Engineer: The target is HTH bat-type domain-containing protein.

Target sequence: MWVAKFKIWHKNCLLRPKCVKHKVTDFVYLINSWKEKKKFYYTELHILQGTEENKKKFIRDLKKEKSIKKLEQKGNYIFTLNEEPIEKQYYSPVFDPKIIQVKPVAQRTDGFEDWELACWNKETLMKIMDIPVFDVKLIYIKQTKLADIFMPHIFPKLAPKQREAIELAVKYGYYEYPRKIDLEKLAKIAKVKRQTFQENLRRAEKKLIPFLTESLS

Starting minibinder: SSAIIMAYLFSKFFGLLKLAKENPKIDKEFIKKYAEIAAYVLYKYGKISKEDFEFFMEQFNEEYKKV

A model of the two together, with the target as the first chain:
Amino acid sequence: MWVAKFKIWHKNCLLRPKCVKHKVTDFVYLINSWKEKKKFYYTELHILQGTEENKKKFIRDLKKEKSIKKLEQKGNYIFTLNEEPIEKQYYSPVFDPKIIQVKPVAQRTDGFEDWELACWNKETLMKIMDIPVFDVKLIYIKQTKLADIFMPHIFPKLAPKQREAIELAVKYGYYEYPRKIDLEKLAKIAKVKRQTFQENLRRAEKKLIPFLTESLS
Amino acid sequence: SSAIIMAYLFSKFFGLLKLAKENPKIDKEFIKKYAEIAAYVLYKYGKISKEDFEFFMEQFNEEYKKV
Repeated sequence: MWVAKFKIWHKNCLLRPKCVKHKVTDFVYLINSWKEKKKFYYTELHILQGTEENKKKFIRDLKKEKSIKKLEQKGNYIFTLNEEPIEKQYYSPVFDPKIIQVKPVAQRTDGFEDWELACWNKETLMKIMDIPVFDVKLIYIKQTKLADIFMPHIFPKLAPKQREAIELAVKYGYYEYPRKIDLEKLAKIAKVKRQTFQENLRRAEKKLIPFLTESLS
Repeated sequence: SSAIIMAYLFSKFFGLLKLAKENPKIDKEFIKKYAEIAAYVLYKYGKISKEDFEFFMEQFNEEYKKV
């Protein structure tokens, strides 16, 4: 599988002026897109980073955009339906359904966009370099395994009892939502006291945190 | 404070579900277990709010049913 990282300046970006003006970072996930008659539609999830005041100003300005037909807000999460004339769709290669976002698109407060994309086909990623409304810097493109994209490379060194605790917790649905088992029942299965099981599980979980947060930066 | 973490959770796990939908050889049960651990551990140790955790799990479980 191929992975590419781009730094992009989008000449006609509706988000960039608002991010710069209001000092708001917009993390964007492209949900879907489709064509209907002579219109192009796409839906996005926006996750905003900034002060509460600045986010309110950003959203107020976002609501004024004619291309945004629907906007639904739940706290810091914003779902938008965007509509554009099909003849204005110069960046359609980014909506290719074969593309996977490895990281959210970060619309930065300095006006640049960070994109990290994956595809089985290299040529599909390379088409982004040729989008007329984008000024694109290719940071890297490499062939890699799917597991290396989405899985931690560094496995935490767990003590045998810590590994056993987290493996039992996974097996019996402790991490399920809603949860299927409590610590007392897990400790009985492991043939240890609840406090002993809880401490082993806590230590295993704390060792996972650096892996979970490292891949987010 | 949690915006980048939540954006990563959505992008990573919804990207994995998209792959699993297109390729039935990908173990969707493993994706689910990984998402559950990741979201819960981040919530338990204060990296995301309870509201963020619950919202992610609700959206993930709805998308998982489609795969």

All structures and binding outcomes here are computed predictions, not measurements.

Is a mutant with the binder replacements F14K, K33W and Y45S predicted to gain or lose affinity?

Analyst: It is likely to lose a great deal. In the starting binder, F14 rests against target Y29, K33 against target V170, and Y45 hydrogen-bonds to target E205 and the R202 backbone. The mutant cannot be placed reliably, so the cause is unclear. The starting design remains the reference, our best so far.

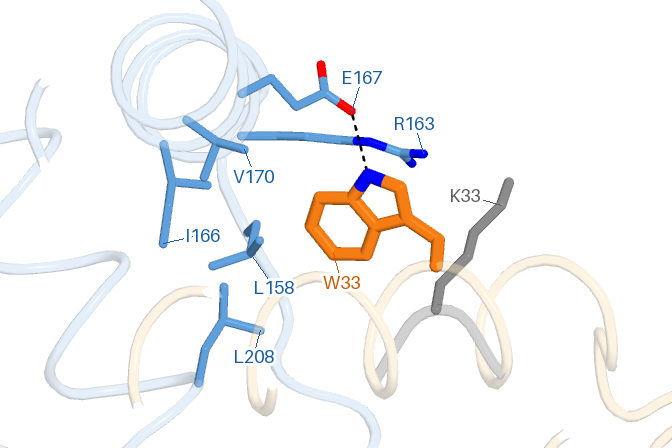
K33W near target I166, E167 and V170, with the old side chain gray, the new one orange and target residues blue. Here and below, any dashes link polar atoms that lie close in one sampled model; the description keeps to bonds found in a majority of the models.

Engineer: Do G15S and V41L compromise recognition of the target?

Analyst: No, predicted recognition improves, and this becomes the reference. In helix 1, glycine made little contact, whereas S15 hydrogen-bonds to target Y29 and the Q101 backbone and meets F150, although binder S11 loses its own Q101 bond. In helix 2, L41 keeps valine's contacts with target E205 and L212 and adds L208 and I209. Either larger side chain may fill spare room.

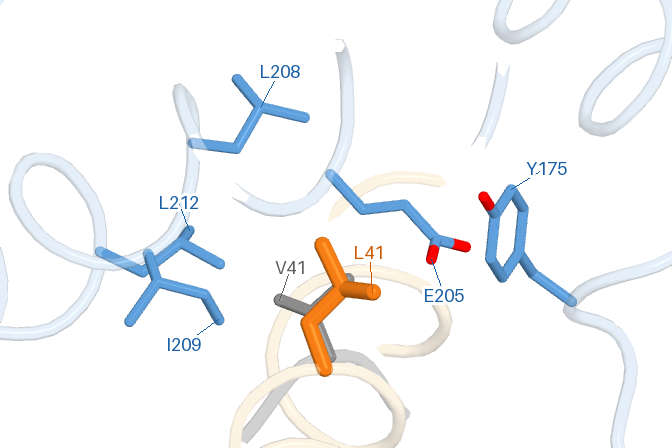
V41L beside target E205, L208, I209 and L212.

Engineer: Would you expect M6S, L41M and D52Q to destabilise the complex?

Analyst: Yes, it is likely to be severely destabilised. In the reference, M6 lies against target Y77, D52 hydrogen-bonds to that tyrosine, and L41 meets the target helix around I209. Either patch could be disturbed, but no dependable bound arrangement emerges to show which.

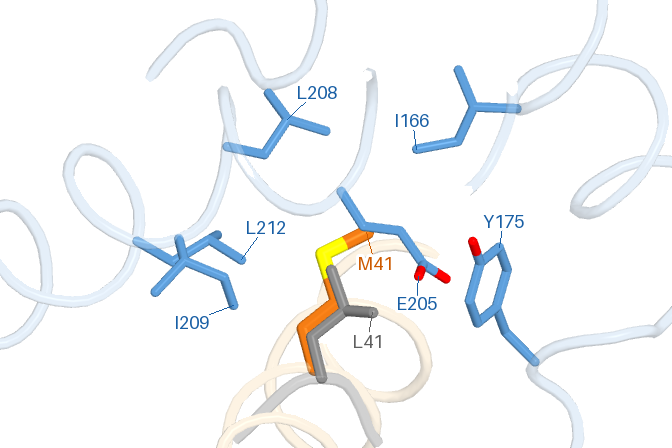
L41M with target Y175, L208, I209 and L212.

Engineer: How does a mutant with I4T, L41N and M57V compare with the reference?

Analyst: It probably underperforms by a wide margin, and its placement is uncertain. Binder I4 and M57 had touched target F27 and Y177, respectively. Shortening them may cost packing, and polar asparagine at 41 may be a poor partner for target L208, I209 and L212.

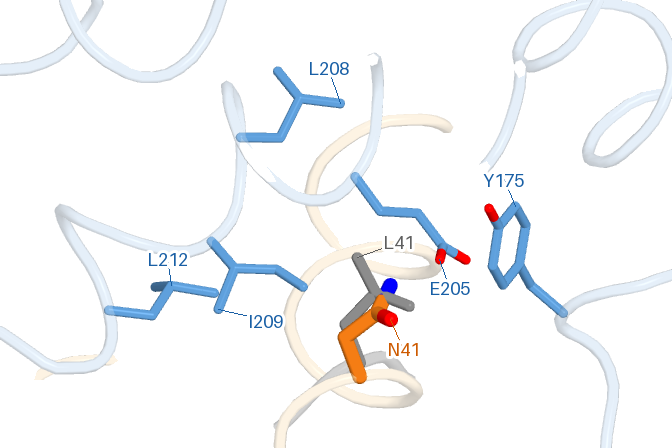
L41N near target E205, L208, I209 and L212.

Engineer: What do A3E and K12L do to modelled binding strength?

Analyst: Predicted binding strength decreases. Binder position 3 touches target Q49 either way. L12 stays against target F150 but cannot make lysine's hydrogen bond to its backbone, a plausible cost, though A3E could contribute.

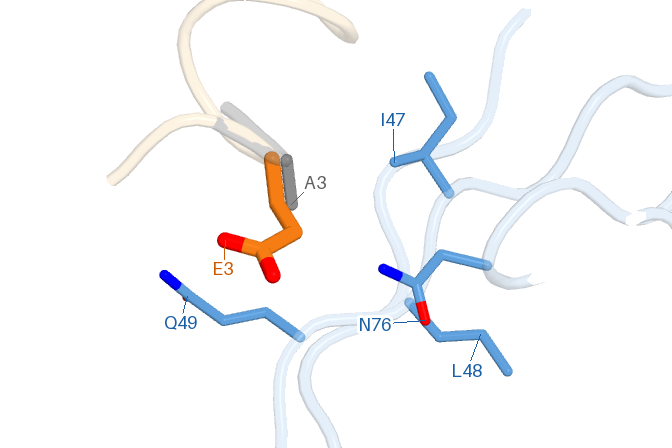
A3E beside target L48 and Q49.

Engineer: Would S11T and I37L hurt the binder's grip?

Analyst: No, they are expected to improve it, and both join the reference. T11 keeps serine's packing with target Y29, K103 and P104 and adds Q101, perhaps through its extra methyl group. L37 retains target Y175 but leaves V170. Elsewhere, binder Y34 gains contact with target P152, while S15 loses its bond to target Y29.

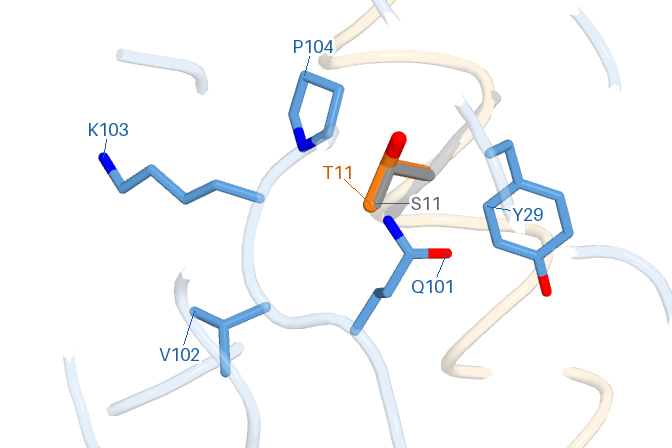
S11T among target Y29, Q101, K103 and P104.

Engineer: Does predicted affinity go up or down with I4K, Y8N and A38T?

Analyst: It is predicted to go up, and all three replacements are carried forward. K4 preserves the contact with target F27 and reaches S217. N8 trades tyrosine's broad packing with target K103, P104, L216 and S217 for contact with L216 and a hydrogen bond to its backbone. Binder position 38 only grazes the target either way. The new bond may help, but its effect is not isolated here.

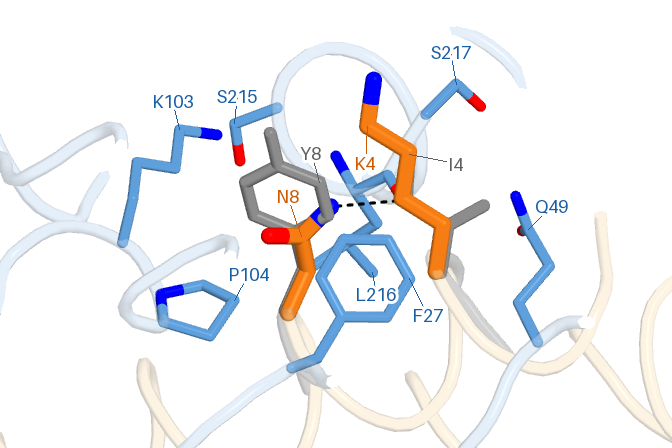
Y8N and I4K with target F27, P104, L216 and S217.

Engineer: Is recognition compromised by K32D and Y40Q?

Analyst: No, modelled recognition is about the same, so the reference stays. D32 loses lysine's salt bridge to target E176. Q40 gives up tyrosine's contacts with target R179 but hydrogen-bonds to the backbones of target Y175 and E176, which may compensate.

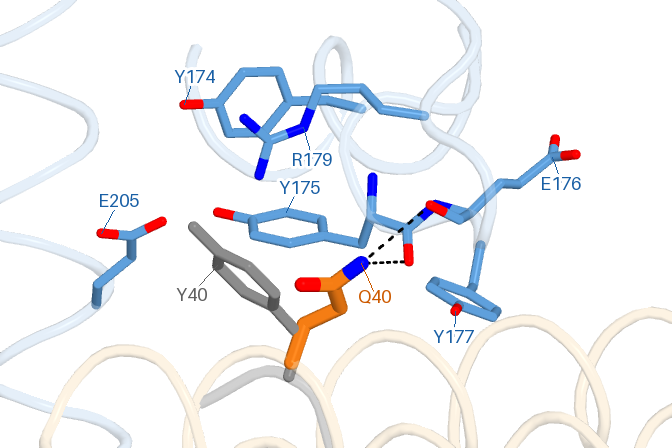
Y40Q near target Y175, E176 and R179.

Engineer: Would K12F and E36K make the complex less stable?

Analyst: Yes, it is likely destabilised. K36 turns a like-charge pairing with target E176 into a salt bridge, but binder K32 loses its own bridge there. F12 touches target F150 without bonding to its backbone. Leucine lost that bond too, suggesting that lysine's amino group matters at 12.

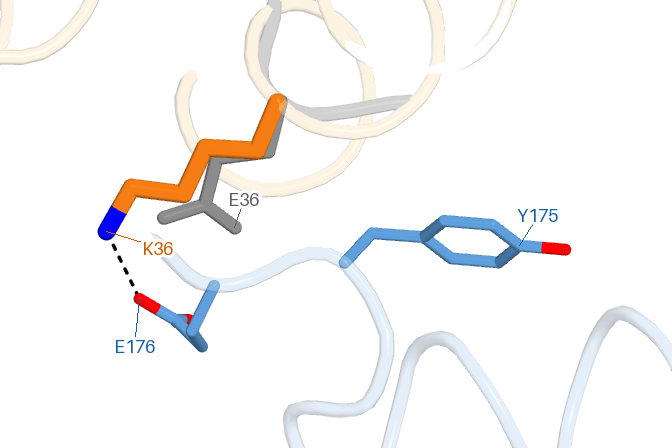
E36K beside target Y175 and E176.

Engineer: How do K4F, L41E and M57Y fare against the reference?

Analyst: This mutant probably falls far short. F4 keeps target F27 but loses S217, and Y57 still meets target Y177. E41 puts a negative charge beside target E205 and hydrophobic I209, where leucine sat, and binder Y45 loses its E205 bond. Repulsion is a reasonable suspect.

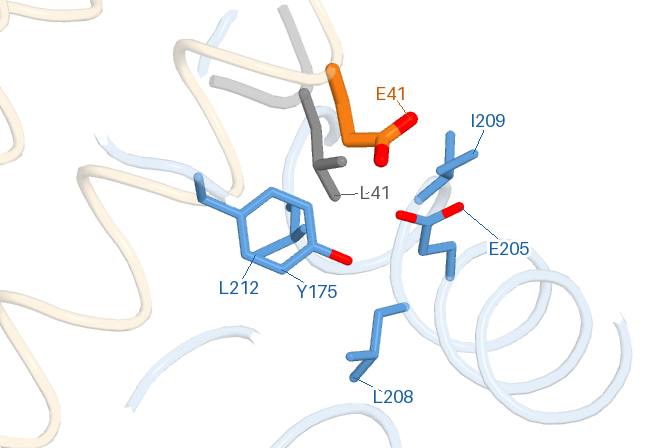
L41E with target E205, I209 and L212.

Engineer: What is the predicted impact of I5V and Y45S on binding strength?

Analyst: Computed strength is essentially unaffected, and neither is kept. V5 settles against target L216, which isoleucine only brushed. S45 retains target I209 but loses the E205 hydrogen bond and the packing with E205 and K206. Y45S is therefore tolerable here, and may not explain the first mutant's large drop.

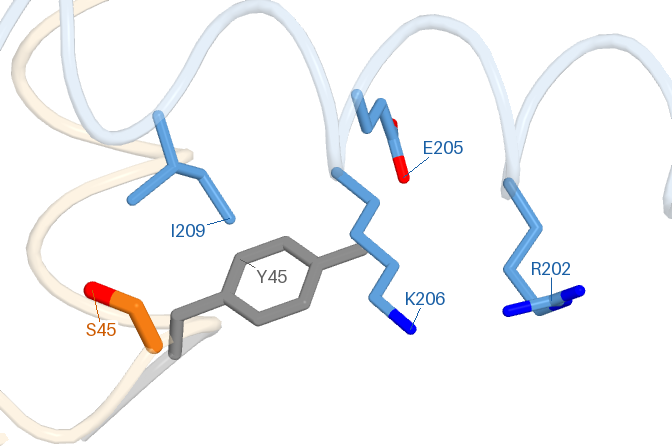
Y45S near target E205, K206 and I209.

Engineer: Would S15F and Y45L loosen the binder's hold?

Analyst: Yes, they are predicted to weaken it greatly. F15 reaches target I100 and L146 but forfeits serine's bond to the Q101 backbone. Binder K12 and K18 also lose their bonds to the target backbone at F150 and P97. L45 keeps only target I209, as the tolerated serine did, so bulk at 15 seems the likelier problem.

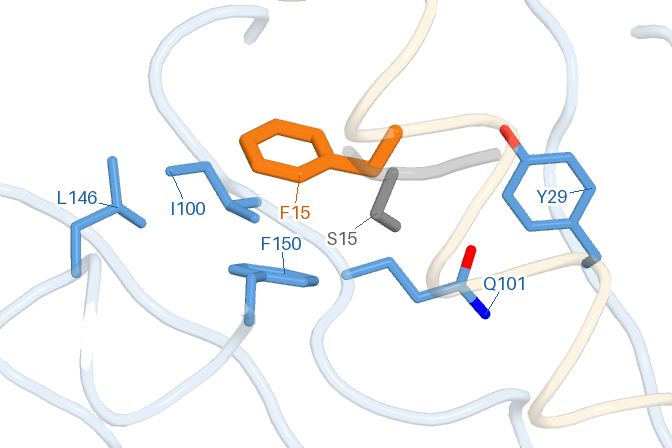
S15F among target I100, Q101, L146 and F150.

Engineer: Is affinity expected to rise or fall with L9E and E54I?

Analyst: Likely neither, so the reference stands. E9 makes fuller contact with target L216 than leucine did, and in helix 3, I54 lies against target Y177 as glutamate did. Both positions appear tolerant of a change in charge.

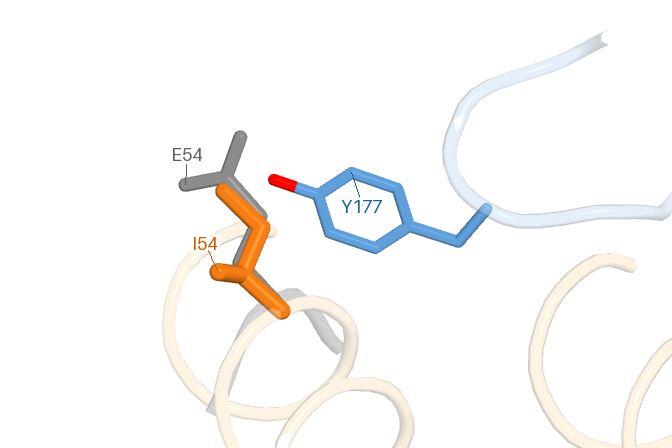
E54I beside target Y177.

Engineer: Do T11S and Y34N compromise recognition?

Analyst: Yes, predicted recognition suffers badly. Binder Y34 hydrogen-bonds to the target F150 backbone and nestles against M151 and L212, whereas N34 makes no lasting contact. S11 swaps packing with target Q101 for a bond to its backbone, and binder K18 loses its bonds to target P97 and I99. Earlier references carried serine at 11, so I suspect mainly the missing tyrosine.

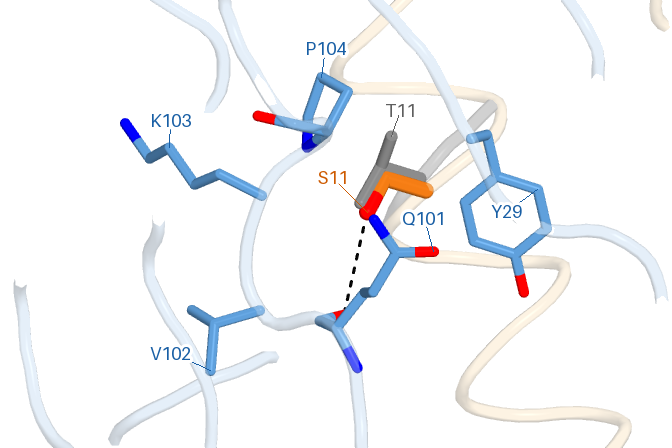
T11S with target Y29, Q101, K103 and P104.

Engineer: Would you expect A3E, N8Y and F53Y to destabilise the complex?

Analyst: No, stability likely stays the same, and the reference is unchanged. E3 adds contact with target L48 and a salt bridge to target K55, while position 53 stays against target Y177. Y8 recovers its broad packing but loses the bond to the target L216 backbone. These changes may offset one another.

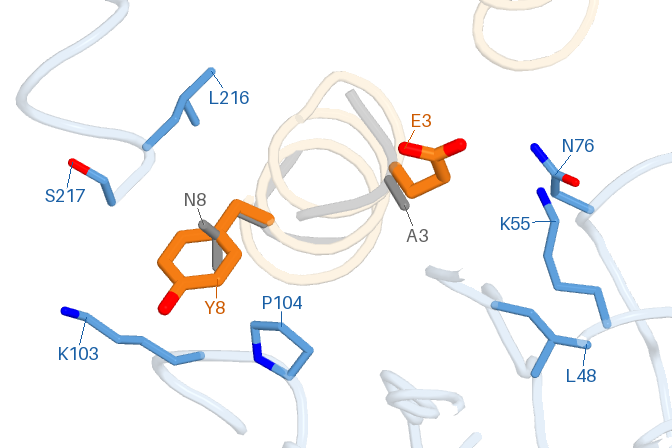
N8Y and A3E near target L48, K55, P104 and L216.

Engineer: How does the mutant with K4M and F53Y compare?

Analyst: It probably matches the reference and is not adopted. M4 touches target F27 and S217 just as lysine does, suggesting that reach matters more than charge there. Y53 preserves the aromatic contact with target Y177.

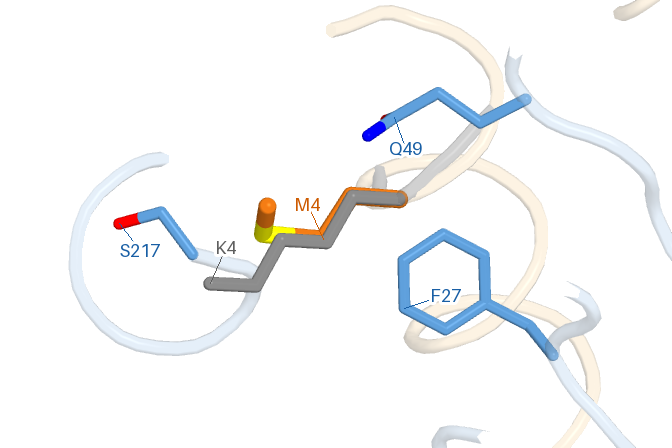
K4M beside target F27 and S217.

Engineer: Which design is best overall?

Analyst: The one carrying I4K, Y8N, S11T, G15S, I37L, A38T and V41L, which is predicted to bind far better than the start.

Final sequence: SSAKIMANLFTKFFSLLKLAKENPKIDKEFIKKYAELTAYLLYKYGKISKEDFEFFMEQFNEEYKKV

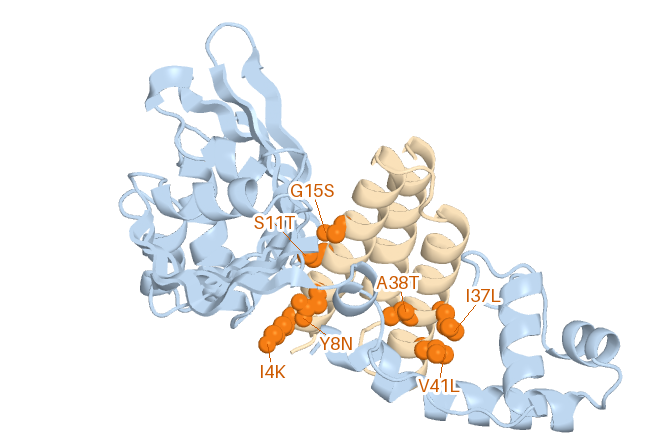
The final complex, with the target pale blue, the binder pale orange and side chains that differ from the start as orange spheres.

Engineer: What does this target want from a binder?

Analyst: Replacements came in groups, so individual preferences are inferences. In helix 1, the predictions favor small polar side chains at 11 and 15, threonine and serine, near target Q101. They also favor hydrogen bonds to the target backbone, particularly from K12 to target F150 and perhaps from N8 and K18.

In helix 2, they favor tyrosine at 34, which combines a bond to target F150 with hydrophobic packing, and leucine at 41 against target I209. Helix 3 rests on target Y77 and Y177, and binder positions 53 and 54 accept some variation, as do 4, 40 and 45.

The predictions argue against a bulky ring at 15, a purely hydrophobic residue at 12, a short polar one at 34, and moving away from leucine at 41, especially to an acid beside target E205.